Engineer: The target is a STAS domain-containing protein from Phycisphaerae: MQPDSTGQSMFVTPRVEGRCLTLRLRGPSINERESFIITTEAAKSIEAADDVCAFLVLDMQEISFISSMGIGMLLDLRKRATARKMKIVLANVGDQLNTLLSIVKLEKLLSVCNSERDLKRALR
The starting design is an 87-residue minibinder: MSSALEALSEEDLEEIKTILDIFVRLAPYEASNNSKDKGKGKELQLQINIGAAIRVVKRQFKIDPDNENVYEVLKELFDRLYPEEVQ

Predicted starting complex, target first:
Amino acid sequence: MQPDSTGQSMFVTPRVEGRCLTLRLRGPSINERESFIITTEAAKSIEAADDVCAFLVLDMQEISFISSMGIGMLLDLRKRATARKMKIVLANVGDQLNTLLSIVKLEKLLSVCNSERDLKRALR
Amino acid sequence: MSSALEALSEEDLEEIKTILDIFVRLAPYEASNNSKDKGKGKELQLQINIGAAIRVVKRQFKIDPDNENVYEVLKELFDRLYPEEVQ
């Protein structure tokens, strides 16, 4: 609940594994303040990523709602990933959030995965 | 003529439409359900989301923020796409 002694950002936890830069986004909601901080921190990770990274994976397991500001953030991250030749993928999207993102048709612009099978297909 | 407007391809315009559509569809799910202001809250949220979409488009297509024509073009595109949503 409280940040550890490191004092690191509470909104984005980066991890690199193989060809994936994975950013876990802290929830439960992504509104205006979270969107700004996440964009700023994620941009640093995307710019620093090794050229072998082919995927920007956003781990959404903690996220149950996203505002218009959060959608704007996702689209900004999509463009930054594309500029680095990385495909953006939303991973571990829960059922409630998946329903919302499907209604707004976000899948037209980026991969939305709510199962391990979806994720394995998106990472090919 | 604005060089930003001349730089937009047909593919770019289609992506802009998709972005606008996403933000418009999101508005009802963001609006507060206050029984006193239910209709007003949804219209306000729609206007907020149109503004957010315009800001995203300006950033992503590197449109000059000082280009006064860009806002009018994007608003006109939205008005054509969603004529019942304009008030």
């Amino acid at each position: 609940m409280q940040p550890d002694s490191t004092g690191q950002s509470m909104f984005v936890t980066p991890r690199v594994e193989g060809r994936c830069l994975t950013l876990r986004l802290r929830g439960p909601s992504i509104n205006e303040r979270e969107s700004f901080i996440i964009t700023t921190e994620a941009a640093k990770s995307i710019e620093a990523a090794d050229d072998v990274c082919a995927f920007l994976v956003l781990d959404m397991q903690e996220i149950s709602f996203i505002s218009s500001m959060g959608i704007g953030m996702l689209l900004d991250l999509r463009k930054r990933a594309t500029a680095r030749k990385m495909k953006i993928v939303l991973a571990n999207v829960g059922d409630q959030l998946n329903t919302l993102l499907s209604i707004v048709k976000l899948e037209k612009l980026l991969s939305v995965c709510n199962s391990e099978r979806d994720l394995k297909r998106a990472l090919r | 003529m604005s060089s930003a407007l001349e730089a937009l391809s047909e593919e770019d315009l289609e992506e802009i439409k998709t972005i606008l559509d996403i933000f418009v569809r999101l508005a009802p799910y963001e609006a507060s359900n206050n029984s006193k202001d239910k209709g007003k809250g949804k219209e306000l949220q729609l206007q907020i989301n149109i503004g957010a979409a315009i800001r995203v488009v300006k950033r992503q297509f590197k449109i000059d923020p000082d280009n006064e024509n860009v806002y009018e073009v994007l608003k006109e595109l939205f008005d054509r796409l969603y004529p019942e949503e304009v008030q």
How does it sit?

Analyst: All structures and outcomes here are computed, with no measured affinities behind them. Binder helix 2 lays I19, I22, F23, L26 and Y29 across a hydrophobic patch formed by target I71, L75, L100, I103, V104, L106 and L109. Binder E15 pairs with target R78 and K79, while E30 hydrogen-bonds to target S68. Helix 3 adds N49, V56, R59 and Q60.

Engineer: The first trial changes the binder's V to T at position 56, Q to N at 60 and N to E at 69. What happens?

Analyst: It ranks higher and becomes the reference, which subsequent trials build on and are compared with. T56 keeps valine's contact with target L75. The shorter N60 trades a hydrogen bond to the target's L75 backbone for one to D76, possibly a better fit. Binder position 69 makes no lasting contact. No substitution can be credited alone.

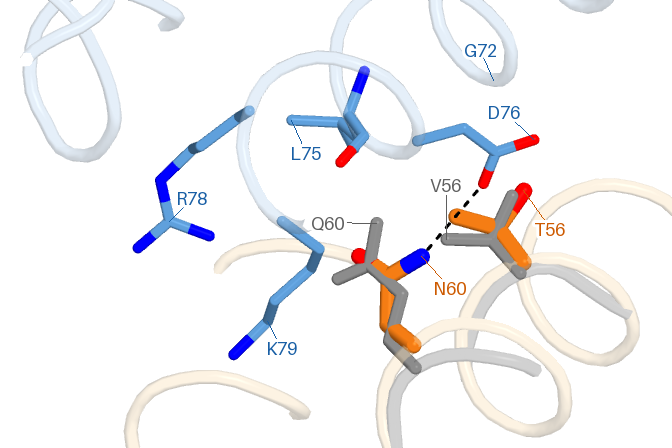
Q to N at 60 and V to T at 56 near target L75, D76 and K79, with old side chains gray, new ones orange and target residues blue. Here and below, any dashes link polar atoms that lie close in one sampled model; the text goes by what most predictions agree on, which may be fewer bonds.

Engineer: What about L to F at position 26, E to T at 30, N to I at 33 and N to K at 49?

Analyst: Predicted binding is far weaker, with no reliable placement. Binder L26, E30 and N49 all meet target S68 in the reference, so this may disrupt both packing and hydrogen bonding around that serine.

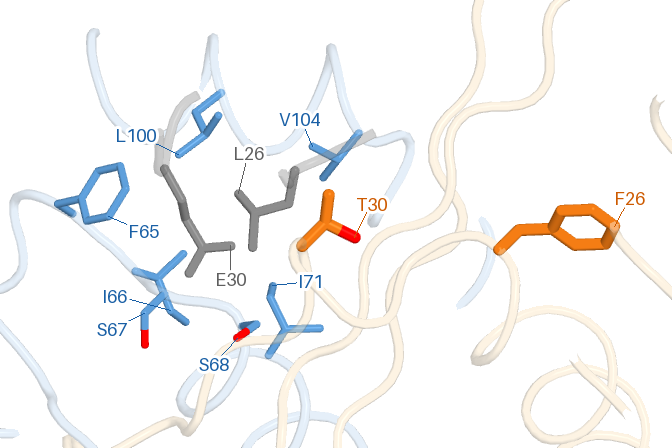
L to F at 26 and E to T at 30, overlaid near target S67, S68 and L100.

Engineer: And T to Y at position 18, I to W at 19, L to F at 26 and Y to T at 29?

Analyst: That ranks far lower, and its pose is uncertain. Larger rings may not fit where binder I19 meets target L75 and binder L26 meets target L100 and V104.

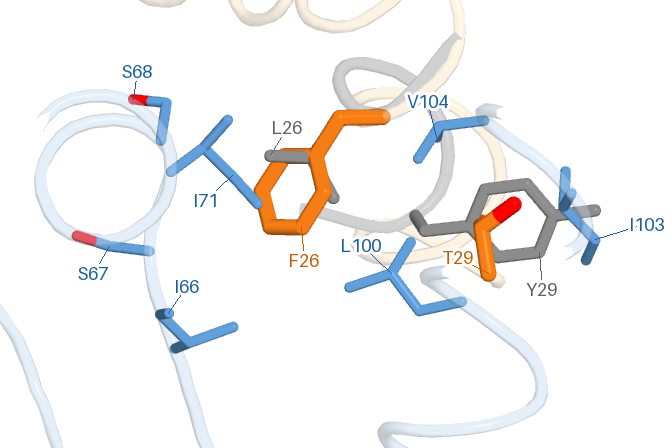
L to F at 26 and Y to T at 29 near target L100, I103 and V104.

Engineer: Next is E to I at position 15, I to R at 22 and A to L at 52.

Analyst: It ranks much lower, without a dependable pose. Isoleucine cannot keep the salt bridges to target R78 and K79, and arginine would put charge against hydrophobic target V104, L106 and L109.

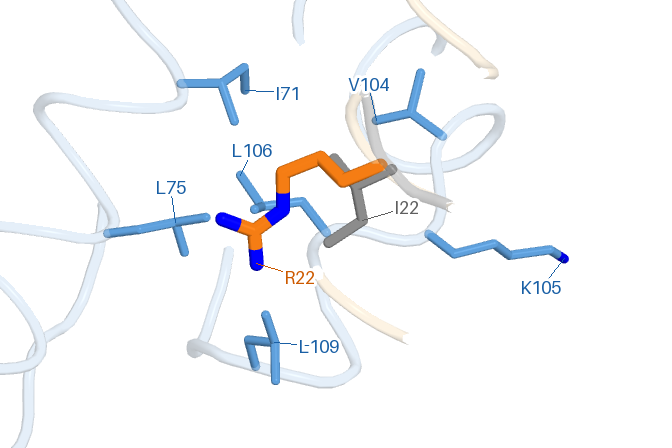
I to R at 22, overlaid near target V104, L106 and L109.

Engineer: How about E to W at position 15, F to Y at 23, R to W at 25 and R to N at 59?

Analyst: Much weaker binding is predicted, and no clear placement emerges. Removing the charges that pair binder E15 with target R78 and K79, and binder R59 with target D76, plausibly contributes.

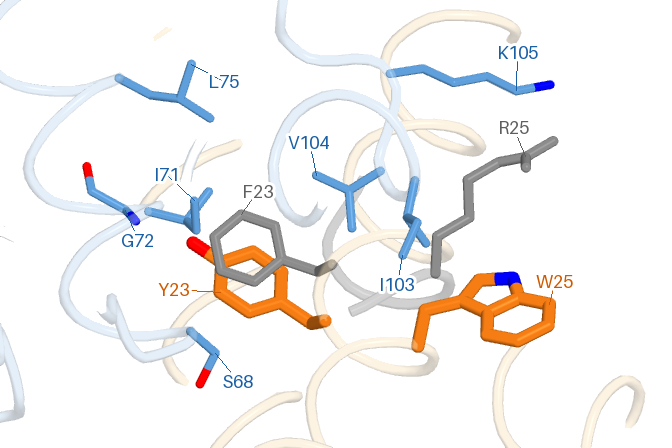
F to Y at 23 and R to W at 25 near target I71, V104 and K105.

Engineer: Take E to R at position 15, I to V at 19, R to L at 59 and N to Y at 60.

Analyst: This ranks far lower, with unresolved contacts. Binder R15 could repel target R78 and K79, while target D76 loses its polar partners, binder R59 and N60.

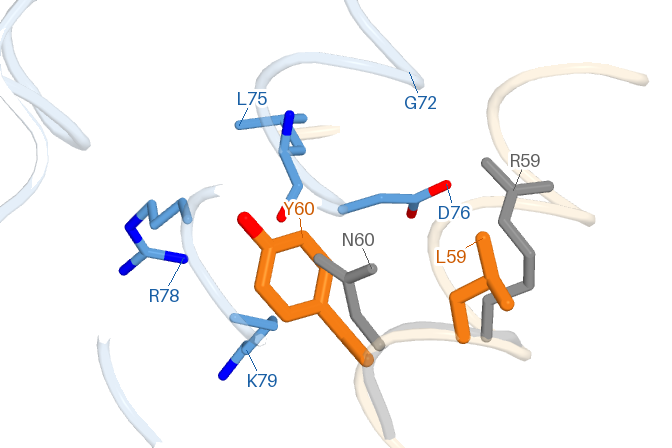
N to Y at 60 and R to L at 59, overlaid near target D76 and K79.

Engineer: What of E to K at position 15, F to L at 23, E to S at 30 and F to S at 61?

Analyst: Predicted binding is much weaker, and the pose is unreliable. Lysine would face a positive target patch, and leucine may not fill the ring's space against target S68 and I71.

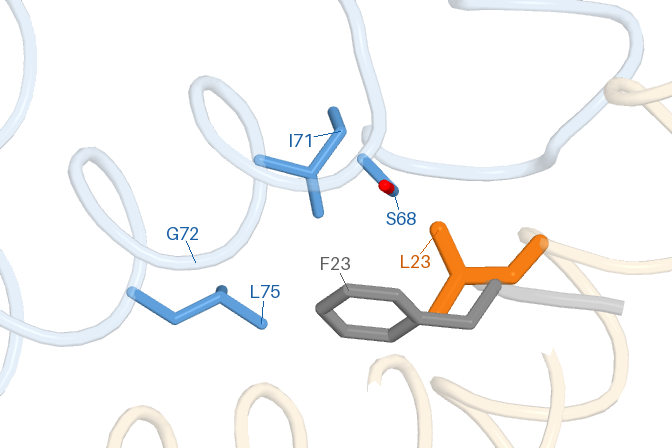
F to L at 23, overlaid near target S68, I71 and L75.

Engineer: And Y to F at position 29, L to K at 44, I to L at 50 and P to K at 83?

Analyst: This trial ranks higher and is the new reference. Binder F29, lacking tyrosine's hydroxyl, stays against target L100 but loses I103 in this model. Binder A52 now rests on target S68. The other substitutions make no consistent target contact, so the contacts leave the gain unexplained.

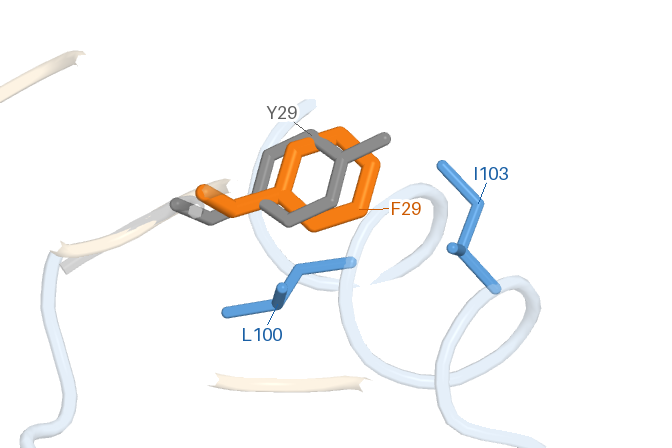
Y to F at 29 near target L100 and I103.

Engineer: Next is I to G at position 22, R to H at 25, I to V at 48 and A to Y at 52.

Analyst: It ranks far lower. Binder I22 covers target V104, L106 and L109, whereas glycine only grazes V104 and may loosen the helix. Binder H25 moves to target I103 and Y52 reaches target M69, apparently without compensating.

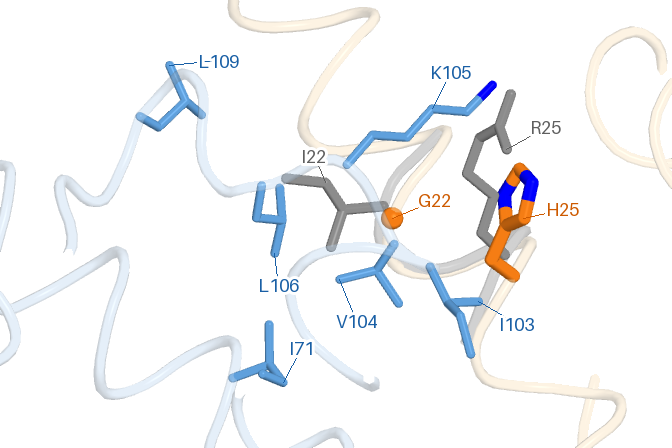
R to H at 25 and I to G at 22 near target I103, V104 and L106.

Engineer: What about F to G at position 23, R to F at 55, R to I at 59 and N to D at 60?

Analyst: Binding is predicted to be far weaker, with no trustworthy pose. Glycine removes the ring from target S68 and I71, and target D76 would lose its salt bridge while gaining an acidic neighbour.

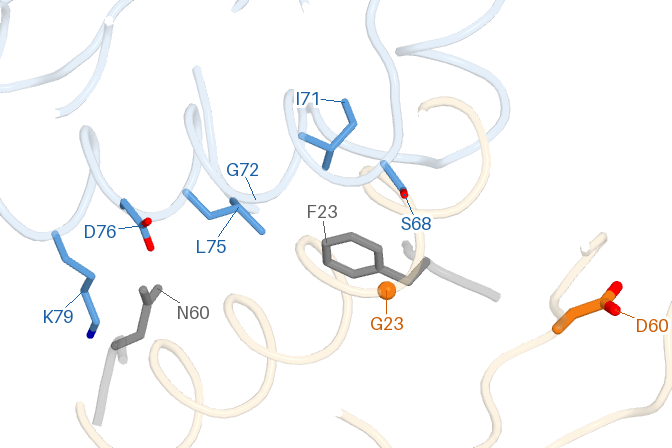
F to G at 23 and N to D at 60, overlaid near target I71, L75 and D76.

Engineer: How about E to D at position 15, T to I at 18, E to R at 30 and A to V at 52?

Analyst: Predicted binding is stronger, and this becomes the reference. Binder R30 swaps glutamate's hydrogen bond to the target's S68 backbone for one to the I66 backbone, and lies against target F65. Arginine's length and hydrogen-bond donors may suit that loop. Binder V52 meets target M69 instead of S68, D15 keeps only the bridge to target R78, and I18 retains target K108 and L109. Any of these substitutions could contribute.

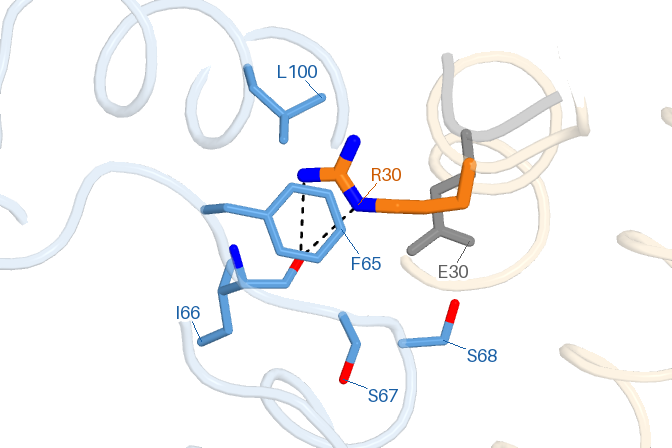
E to R at 30 near target F65, I66 and S68.

Engineer: Take I to T at position 19, I to P at 22 and R to K at 55.

Analyst: That ranks much lower. Binder T19 scarcely reaches target L75, which isoleucine covers. P22 still meets target V104 and L106, but proline may distort the helix, and binder D15 loses its salt bridge.

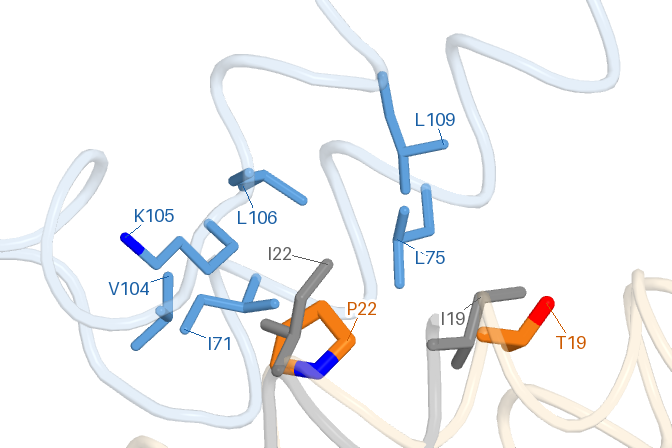
I to P at 22 and I to T at 19 near target L75, V104 and L106.

Engineer: And F to H at position 23, R to K at 25, F to W at 29 and R to Q at 55?

Analyst: Far weaker binding is predicted. Binder H23 keeps target S68 but loses I71 and L75, and W29 leaves target L100 and I103. K25 preserves arginine's packing, so lost hydrophobic coverage seems the likelier cause.

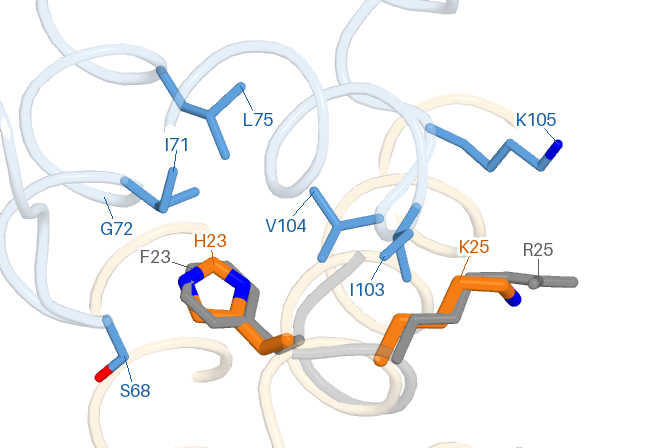
F to H at 23 and R to K at 25 near target S68, I71 and V104.

Engineer: What of D to L at position 15, L to R at 26, R to K at 30 and R to K at 59?

Analyst: It ranks far lower and sits differently, without the former bridges to target R78 and D76. Binder L26 nestles among target I71, L100 and V104, a site that probably disfavors charged arginine.

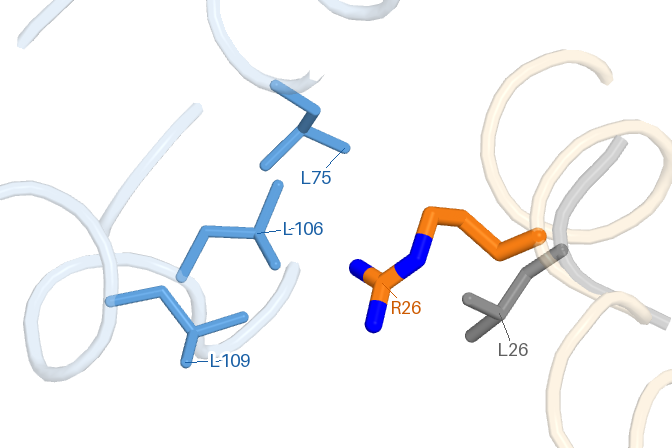
L to R at 26, with the earlier binder overlaid, near target L75, L106 and L109.

Engineer: Next is F to A at position 23, F to L at 29 and R to G at 55.

Analyst: Predicted binding is much weaker. Binder A23 and L29 only brush target S68 and L100, respectively, and the binder shifts. New salt bridges to target K79 apparently cannot replace the rings' packing.

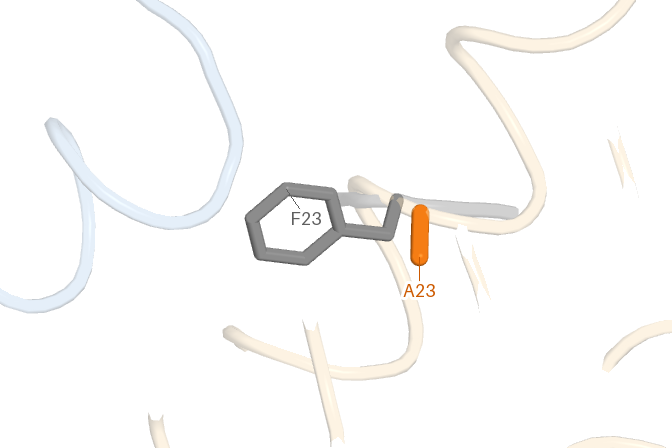
F to A at 23, with the earlier binder overlaid.

Engineer: How about I to A at position 19, R to G at 25, R to A at 30 and N to A at 60?

Analyst: This ranks far lower, with no settled placement. Truncation probably sacrifices packing on target F65, L75 and V104, along with hydrogen bonds to target I66 and D76.

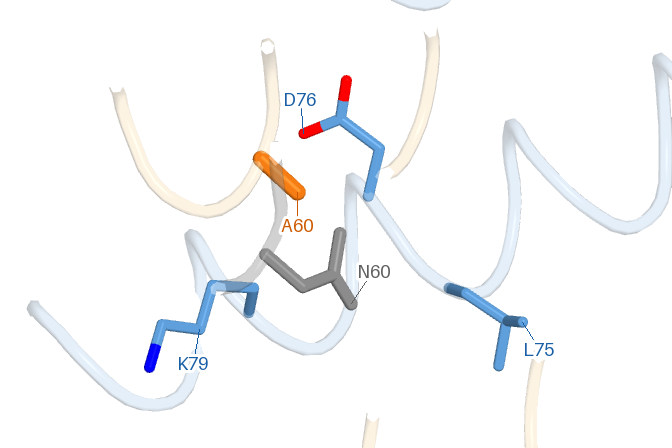
N to A at 60 near target L75, D76 and K79.

Engineer: And F to V at position 23, R to Q at 25, Q to Y at 45 and R to S at 59?

Analyst: Modelled binding is far weaker, and the pose is doubtful. Valine probably cannot span target S68, I71 and L75 as phenylalanine does, and serine cannot form the salt bridge to target D76.

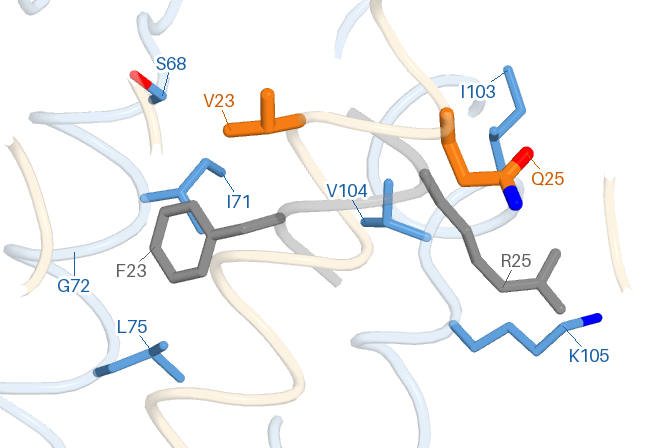
R to Q at 25 and F to V at 23 near target I71, L75 and K105.

Engineer: What about I to A at position 19, R to E at 30, N to D at 49 and N to R at 60?

Analyst: It ranks much lower, lacking a reliable pose. Earlier references tolerate E30, so lost packing on target L75 or altered hydrogen bonds to target S68 and D76 may matter more.

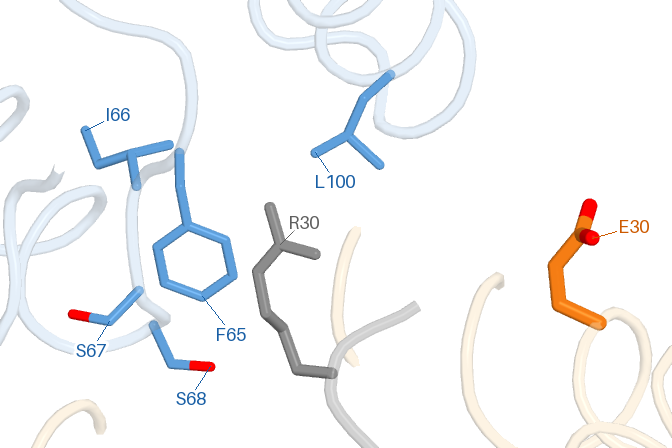
R to E at 30, overlaid near target F65, I66 and S68.

Engineer: Which design is best overall?

Analyst: The eleventh trial's design, which also carries the first and eighth trials' substitutions, ranks far higher than the start and has a confidently predicted interface: MSSALEALSEEDLEDIKIILDIFVRLAPFRASNNSKDKGKGKEKQLQINLGVAIRTVKRNFKIDPDNEEVYEVLKELFDRLYKEEVQ

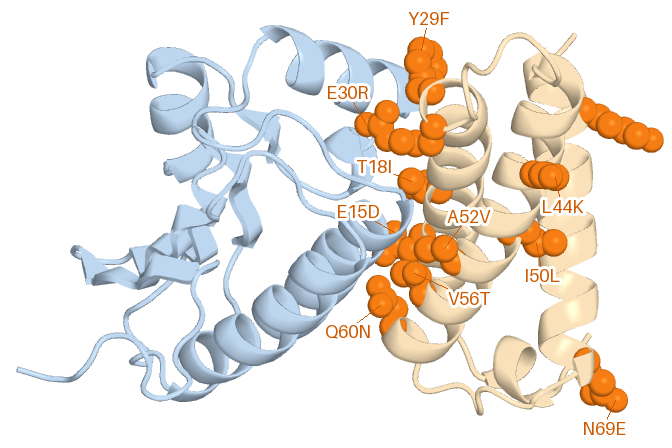
The final complex, with the target pale blue, the binder pale orange and side chains differing from the start as orange spheres.

Engineer: What does this target want from a binder?

Analyst: The predictions favor a hydrophobic face on binder helix 2, with aliphatic I19, I22 and L26 and aromatic F23 and F29 covering target I71, L75, L100, I103, V104 and L106. Around it, they favor an acid at binder position 15 for target R78, arginine at 30 for the target's F65 and I66 loop, and asparagine at 49 for target S68. Binder R59 and N60 both engage target D76, while compact V52 and T56 rest on target M69 and L75.

Because the substitutions come in groups, individual preferences remain inferences. Still, the predictions argue against shrinking or charging the hydrophobic core, crowding it with bigger rings, putting glycine or proline in helix 2, or removing the charged partners of target R78 and D76.